# Building a Binder for a Ribosome Hibernation Factor

The target is ribosome hibernation promoting factor from Verrucomicrobiota, perhaps only one domain of it. Proteins of this family help bacteria keep idle ribosomes in reserve.

Target sequence: MSENNTPAVSEYPITVTARHMELTDSIRDYAEKKVRRMPYGYPRITEVKVIVDTQPHGHIAEVIVVAADNVVIEADTETADLYEAIDLTMSKIERQMRKEKTRMLKQHGHG

The binder is a small helical protein of 81 residues.

Starting binder sequence: SDVEEVREAMRDSREDEYRARRRMRRLRRRMRRKARRGEIDEEEFEEFERYYVRYAMADSEEERRRILVLIYLLLVRMQRQ

Here is the predicted structure of the unmutated complex.
């Protein structure tokens, strides 16, 4: 699927990076899978960056979603478990994407 | 102030990029609120958003700090208007 040159709606790049820790294939694959599970739709996503980080107090997952019309949606979560941090951060992102869709549909009547 | 928050993010970016990014997220929320209220010019807000995207997606610490300077200068200009 991913190696086909025919563009699909929402075939956006996902970059996963790590700070103060090793980025394993397991972490990268998990993060990418969670991002790809986001529903396609408005706003149109053009790029996603995931940053995972280990701090003395826990693990941080930070997600930045860039969408059309300079829309940026971002969230972060710190927990004791990195995979939980990724999950919670993605939940925040999805909630914010729903809010952004509603806001834009209500804004000044271009609709 | 918004200018002071960027200056603090620039200081934080040397030692704690996570804290710097959290400050910039807070600033962006404030800027979006001001734009919705008509408190800043639409074209200037769009310019801020373009710089913010570049900052959020930058690949290196040096690039992020450079973009923070650009955001700082934009905010100073906006404040003087």
């Amino acid at each position: 699927m991913s190696e086909n040159n025919t563009p699909a709606v929402s075939e956006y790049p996902i970059t996963v990076t790590a700070r103060h820790m090793e980025l394993t294939d397991s972490i990268r694959d998990y993060a990418e899978k969670k991002v790809r599970r986001m529903p396609y739709g408005y706003p149109r996503i053009t790029e996603v960056k995931v940053i995972v980080d280990t701090q003395p107090h826990g693990h941080i997952a930070e997600v930045i979603v860039v969408a059309a019309d300079n829309v940026v949606i971002e969230a972060d979560t710190e927990t004791a478990d990195l995979y939980e941090a990724i999950d919670l951060t993605m939940s925040k992102i999805e909630r914010q994407m729903r809010k952004e869709k509603t806001r834009m549909l209500k804004q000044h009547g271009h609709g | 102030s918004d200018v002071e928050e960027v200056r603090e993010a620039m200081r934080d970016s040397r030692e704690d990029e996570y804290r710097a990014r959290r400050r910039m997220r807070r600033l962006r929320r404030r800027m979006r609120r001001k734009a919705r209220r008509g408190e800043i010019d639409e074209e200037e807000f769009e310019e801020f958003e373009r710089y913010y995207v570049r900052y959020a997606m930058a690949d290196s610490e040096e690039e992020r700090r450079r973009i923070l300077v650009l955001i700082y200068l934009l905010l100073v200009r906006m404040q003087r208007q």

The site lies mainly on the target's strands. Glu62, Glu74 and Asp76 make part of it acidic, while Ile64, Val66 and Val72 offer nonpolar surface. Arg19 and Lys49 add positive charge, Asn70 sits in a loop, and Glu100 and Arg103 lie on a helix. Structures and outcomes alike are computed, not measured.

Each step below alters the working design, the best one so far, and is compared with it.

## Helix 2 and the acidic strands

The first step puts methionine in place of Arg22, in helix 2, and lysine in place of Glu61, in helix 4. What does the pair do? It is computed to be neutral, and the working design stays as it is. Arg22 had a salt bridge with the target's Asp76, and Glu61 had one with Arg19. Met22 only grazes Glu62 and Asp76, and Lys61 finds no lasting partner. Why losing two salt bridges costs nothing is not clear from the contacts.

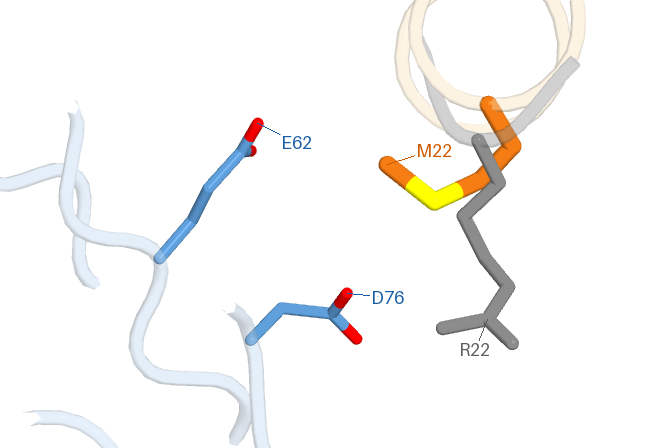
Methionine in place of the binder's Arg22, with the old side chain gray, the new one orange and the target's Glu62 and Asp76 blue. These views use one predicted model apiece and draw its polar contacts as dashes; the text follows the consensus of the predictions, so the two can differ.

Next, tyrosine goes in place of Arg25 and asparagine in place of Arg32, both in helix 2. Is the change favorable? It is computed to be strongly unfavorable, and is dropped. Arg25 had salt bridges with the target's Glu62, Glu74 and Asp76, and Arg32 had one with Glu100. The model gives no trustworthy placement for the variant, so its new contacts can't be read. Losing positive charge opposite acidic residues probably hurts, but the two effects can't be separated.

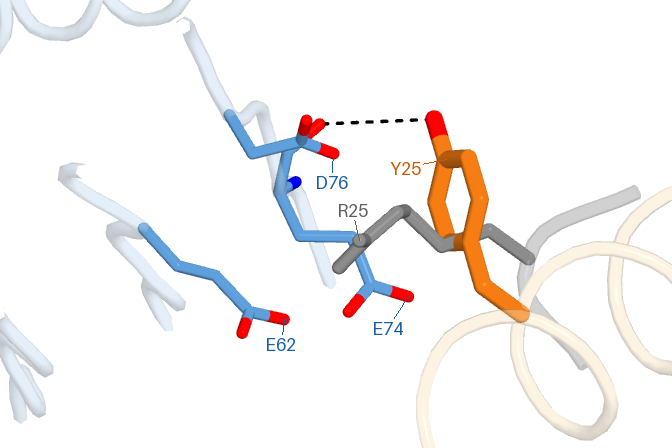
Tyrosine in place of the binder's Arg25, near the target's Glu62, Glu74 and Asp76.

What if Arg25 stays, with isoleucine in place of Arg28 and alanine in place of Arg32? The modelled interaction gets far weaker, so the working design is kept. The side chain of Arg28 had hydrogen bonded to the backbone of the target's Val72 and lain against that residue, while Arg32 paired with Glu100. Again no reliable placement emerges. Neither new side chain can form a salt bridge or a side-chain hydrogen bond, a likely part of the cost.

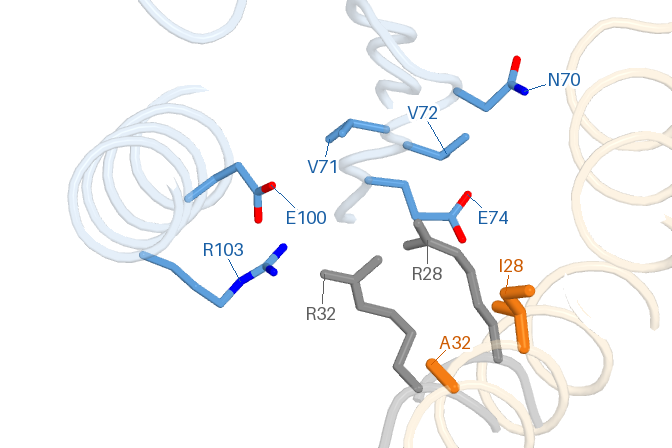
Isoleucine in place of Arg28 and alanine in place of Arg32 on the binder, near the target's Val72, Glu74 and Glu100.

Tyrosine returns in place of Arg25, now with leucine in place of Arg32. Does a nonpolar partner help? The pair is computed to be strongly unfavorable and is not carried forward. The same salt bridges to Glu62, Glu74, Asp76 and Glu100 are at stake, and the variant's position is again too uncertain to interpret. The result fits a need for positive charge here, without showing which position matters more.

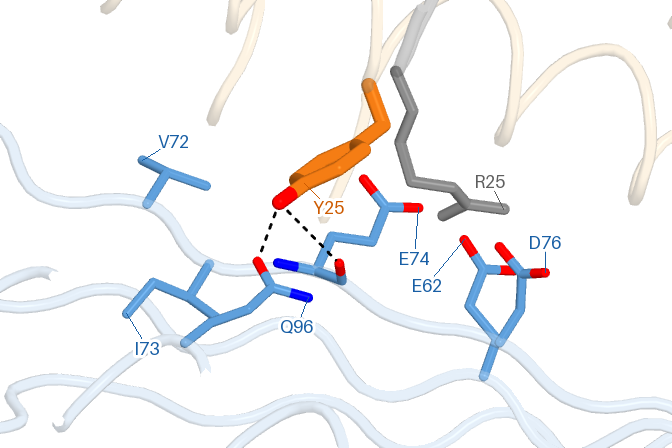
Tyrosine in place of the binder's Arg25, near the target's Glu62, Glu74 and Asp76.

Now tyrosine goes in place of Arg21 and asparagine in place of Arg25. Can these uncharged side chains serve? The modelled interaction becomes far weaker, and the working design stands. Arg21 had a salt bridge with Glu62, an acid that Arg25 also engaged. With no dependable placement for the variant, the safest inference is that removing two positive charges beside the acidic strands is costly.

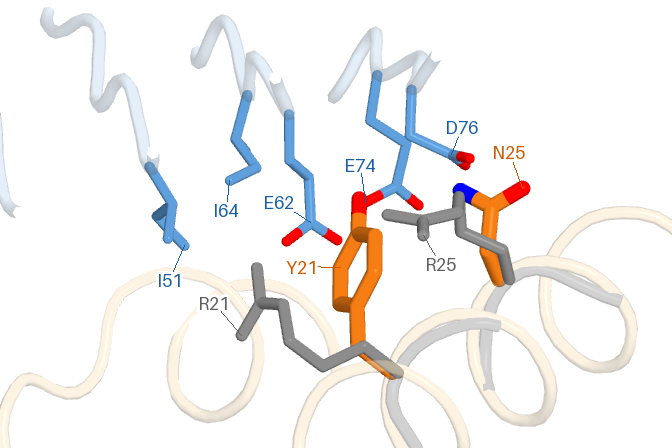
Asparagine in place of Arg25 and tyrosine in place of Arg21, with the variant laid onto the earlier design's pose, near the target's Glu62, Glu74 and Asp76.

## Helix 3 and the loop after it

In helix 3, valine goes in place of Glu49. How does the design respond? The modelled interaction gets much stronger, and Val49 joins the working design. Glu49 had made only slight contact with the target's Asn70, whereas Val49 rests firmly against it. Elsewhere, Arg28 gains a salt bridge with Glu74, though Arg21 comes near the like-charged Arg19. A compact, uncharged side chain probably suits this spot better than a charged one.

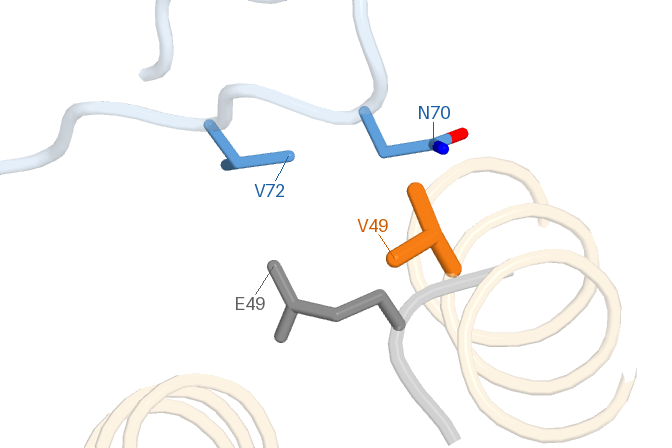
Valine in place of the binder's Glu49, near the target's Asn70 and Val72.

In the loop after helix 3, asparagine goes in place of Ala58. Does it matter? The substitution is computed to be neutral and is not kept. Ala58 had hydrogen bonded through its backbone to the target's Lys49, and Asn58 keeps no steady contact. Glu17 also loses its salt bridge with Arg19, and Arg21 its packing against Ile51. The contacts don't explain why the prediction holds level.

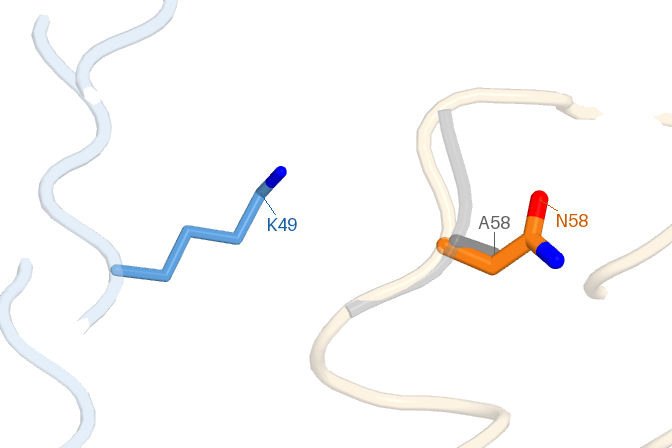
Asparagine in place of the binder's Ala58, near the target's Lys49.

## Along helix 2

Near the end of helix 2, alanine goes in place of Arg36. What follows? The modelled interaction is essentially unchanged, so the working design stays put. Arg36 had a salt bridge with the target's Glu100, but also lay against the like-charged Arg103. Ala36 reaches neither. Arg32 still pairs with Glu100, which may be why the loss is tolerated.

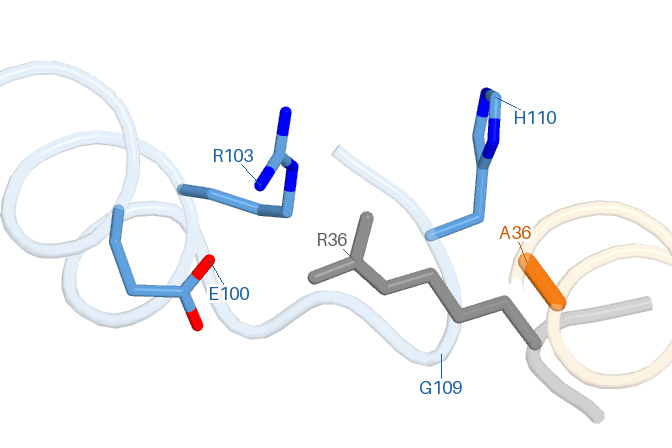
Alanine in place of the binder's Arg36, near the target's Glu100 and Arg103.

Phenylalanine now goes in place of Tyr18 and tyrosine in place of Arg28. Where does that lead? The pair is computed to be favorable, and both substitutions are carried forward. Phe18 gives up a hydrogen bond to the target's Asp76 but still packs against Ile60 and Asp76. Tyr28 loses the salt bridge with Glu74, yet its side chain hydrogen bonds to the backbone of Asn70 and Val72 while covering Val72. Tyrosine's mix of aromatic surface and a polar group plausibly suits that spot, but the gain belongs to the pair.

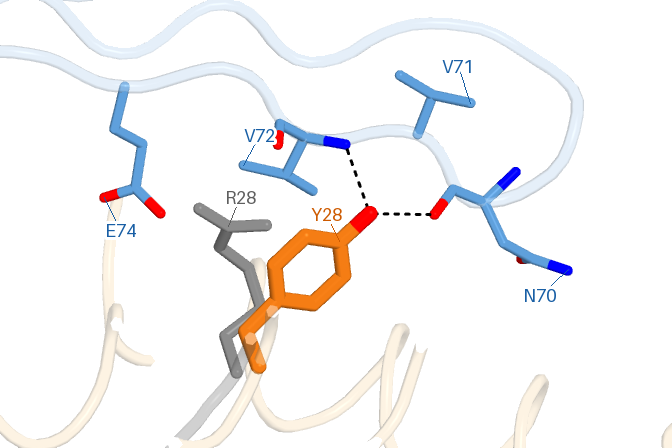
Tyrosine in place of the binder's Arg28, near the target's Asn70, Val72 and Glu74.

Glutamate goes in place of Arg32 and phenylalanine in place of Arg36. Does the far end of helix 2 accept both? The modelled interaction gets weaker, and neither is kept. Both arginines had paired with the target's Glu100. Glu32 now puts like charge near Glu100, although it pairs with Arg103, and Phe36 moves onto Gln107. Leaving Glu100 without a positive partner is a likely cost.

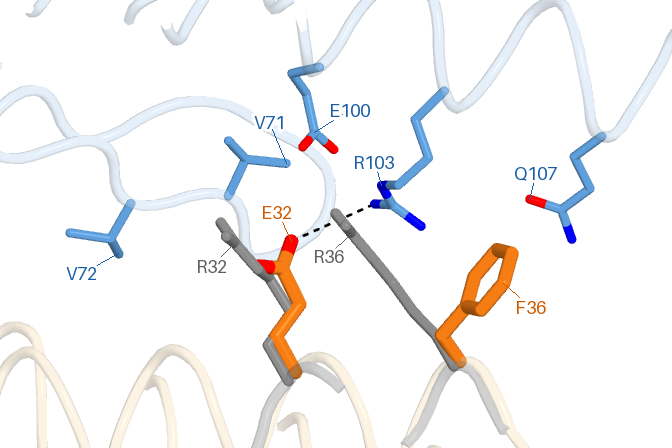
Phenylalanine in place of Arg36 and glutamate in place of Arg32 on the binder, near the target's Glu100, Arg103 and Gln107.

## Between helix 2 and helix 3

Early in helix 3, glycine goes in place of Glu46. Is anything gained or lost? The substitution is computed to be neutral, and the working design is unchanged. Glu46 touched the target's Asn70 only lightly, and Gly46 does the same, so there was probably little contact to lose.

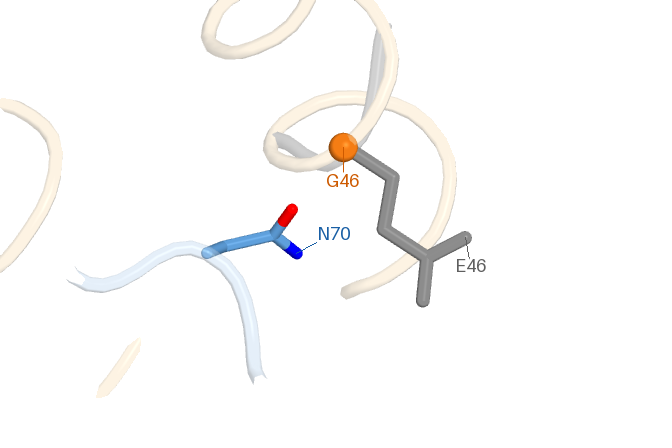
Glycine in place of the binder's Glu46, near the target's Asn70.

Back in helix 2, lysine goes in place of Arg21 and tyrosine in place of Arg36. Can they stand in for the arginines? The pair is computed to be unfavorable and is set aside. Lys21 keeps the salt bridge with the target's Glu62, still close to Arg19. Tyr36 loses the one with Glu100 and packs against Gln107 instead. Backbone contacts to Glu74 and from Ala58 to Lys49 also go. Since Ala36 was neutral in an earlier working design, the cause remains open.

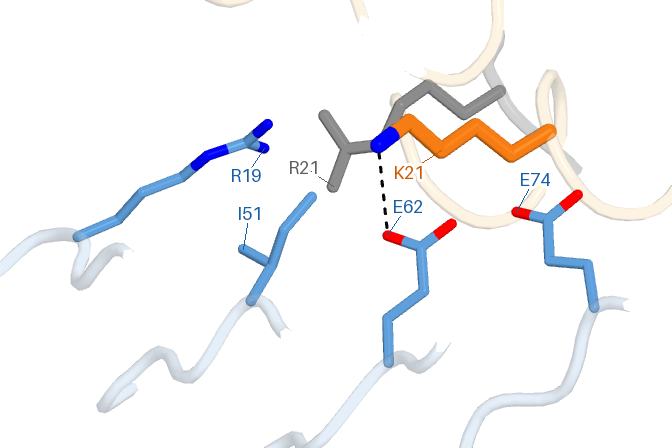
Lysine in place of the binder's Arg21, near the target's Arg19, Glu62 and Glu74.

In the loop, glycine goes in place of Asp59. Does the design notice? The modelled interaction stays level, and Asp59 is retained. Its salt bridge with the target's Lys49 disappears, as does a backbone hydrogen bond from Met57 to Lys49. Phe18 and Arg21 gain packing on Glu62, which may compensate.

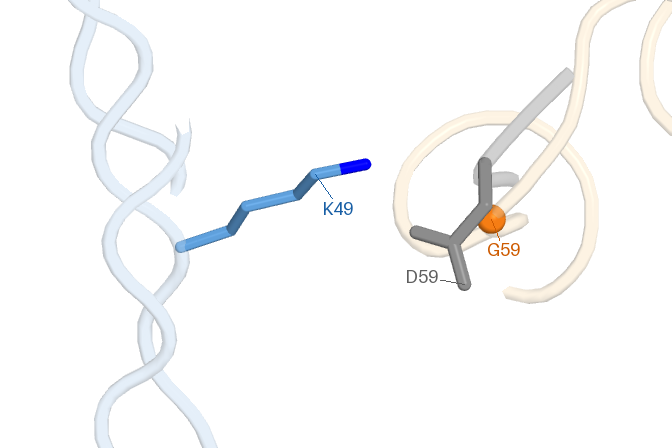
Glycine in place of the binder's Asp59, near the target's Lys49.

Glutamine goes in place of Arg32 and lysine in place of Tyr52, in the middle of helix 3. How do they fare together? They are computed to be neutral, and the working design remains. Gln32 drops the salt bridge with the target's Glu100. Tyr52 had packed on Val72 and Glu74 and hydrogen bonded to Glu74; Lys52 has a salt bridge with Glu74 instead. That opposite charge may offset what the aromatic ring gave.

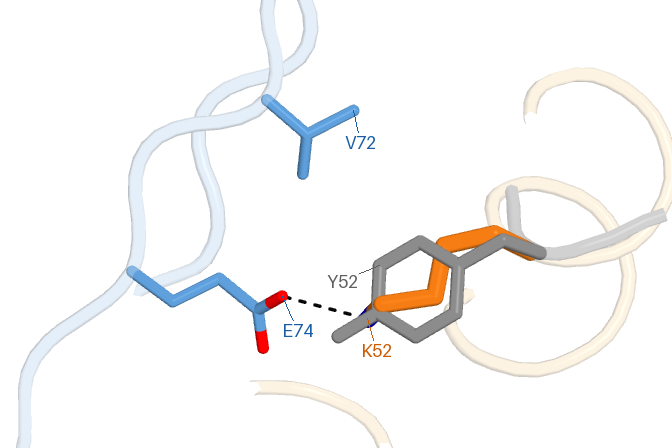
Lysine in place of the binder's Tyr52, near the target's Val72 and Glu74.

Glutamine goes in place of Arg21 and lysine in place of Phe45, early in helix 3. What is the result? The modelled interaction gets far weaker, and the pair is rejected. Arg21's salt bridge with the target's Glu62 fades to a light touch, and Phe45's packing on Asn70 vanishes. Arg36 also loses its salt bridge with Glu100. Lost charge pairing and lost aromatic contact both plausibly contribute, in unknown shares.

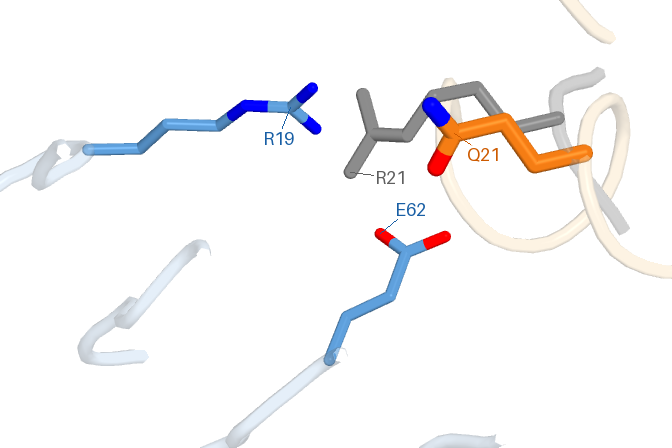
Glutamine in place of the binder's Arg21, near the target's Arg19 and Glu62.

## The middle and end of helix 3

Glutamate now goes in place of Tyr52, alone. Does this charge suit the spot? It is computed to be unfavorable, and Tyr52 stays. The tyrosine's packing on the target's Val72 and its hydrogen bond to Glu74 are gone, and Glu52 sits near Glu74 with the same negative charge. Repulsion there is the likely reason.

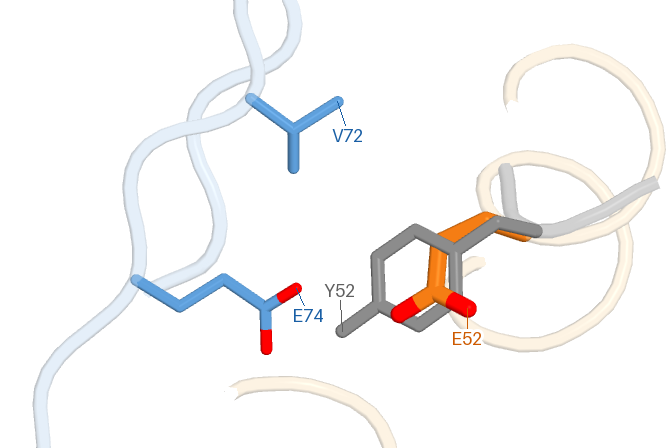
Glutamate in place of the binder's Tyr52, near the target's Val72 and Glu74.

Finally, arginine goes in place of Met57, near the end of helix 3. Does a new charge help? The modelled interaction gets weaker, and Met57 is kept. Arg57 gains a salt bridge with the target's Glu47, but packing on Lys49, Ile64 and Val66 is lost, along with the backbone hydrogen bond to Lys49. A charged side chain probably fits this largely nonpolar patch less well.

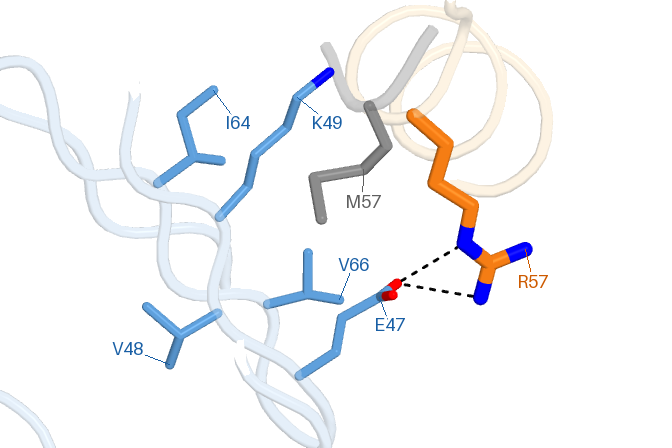
Arginine in place of the binder's Met57, near the target's Glu47, Lys49, Ile64 and Val66.

## The resulting design

The best design overall carries Phe18, Tyr28 and Val49, and its modelled interaction is far stronger than the starting binder's.

Final binder sequence: SDVEEVREAMRDSREDEFRARRRMRRLYRRMRRKARRGEIDEEEFEEFVRYYVRYAMADSEEERRRILVLIYLLLVRMQRQ

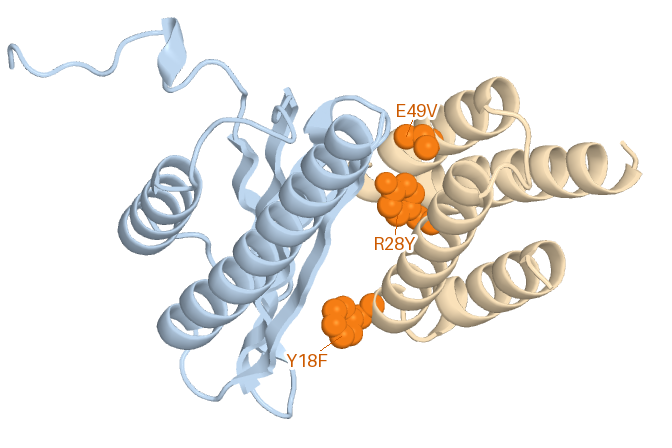
The whole final complex, with the target pale blue, the binder pale orange and the side chains that differ from the start shown as orange spheres.

## What this target wants from a binder

The predictions favor positive charge on helix 2 facing Glu62, Glu74 and Asp76. Arginine at 25 and 21 looks most valuable, though every substitution at either came with another. Arg22 seems less critical, since methionine was tolerated alongside a second change. Glu100 appears to want at least one positive partner from 32 or 36; glutamate at 32 is best avoided, though it was tested only with Phe36.

Position 28 favors tyrosine, which can reach the strand backbone and cover Val72; its benefit was seen only together with Phe18. Isoleucine there did badly, but alongside a change at 32.

On helix 3, the clearest single gain is a small nonpolar residue, valine, at 49 against Asn70. Phenylalanine at 45 packs on the same loop residue, and its lysine replacement failed only in company. Position 52 favors tyrosine, perhaps tolerates lysine, and should not be glutamate beside Glu74. Position 57 favors methionine over arginine against Ile64 and Val66. Positions 46, 58 and 59 each tolerated the one substitution tried, so they look like places of freedom rather than anchors.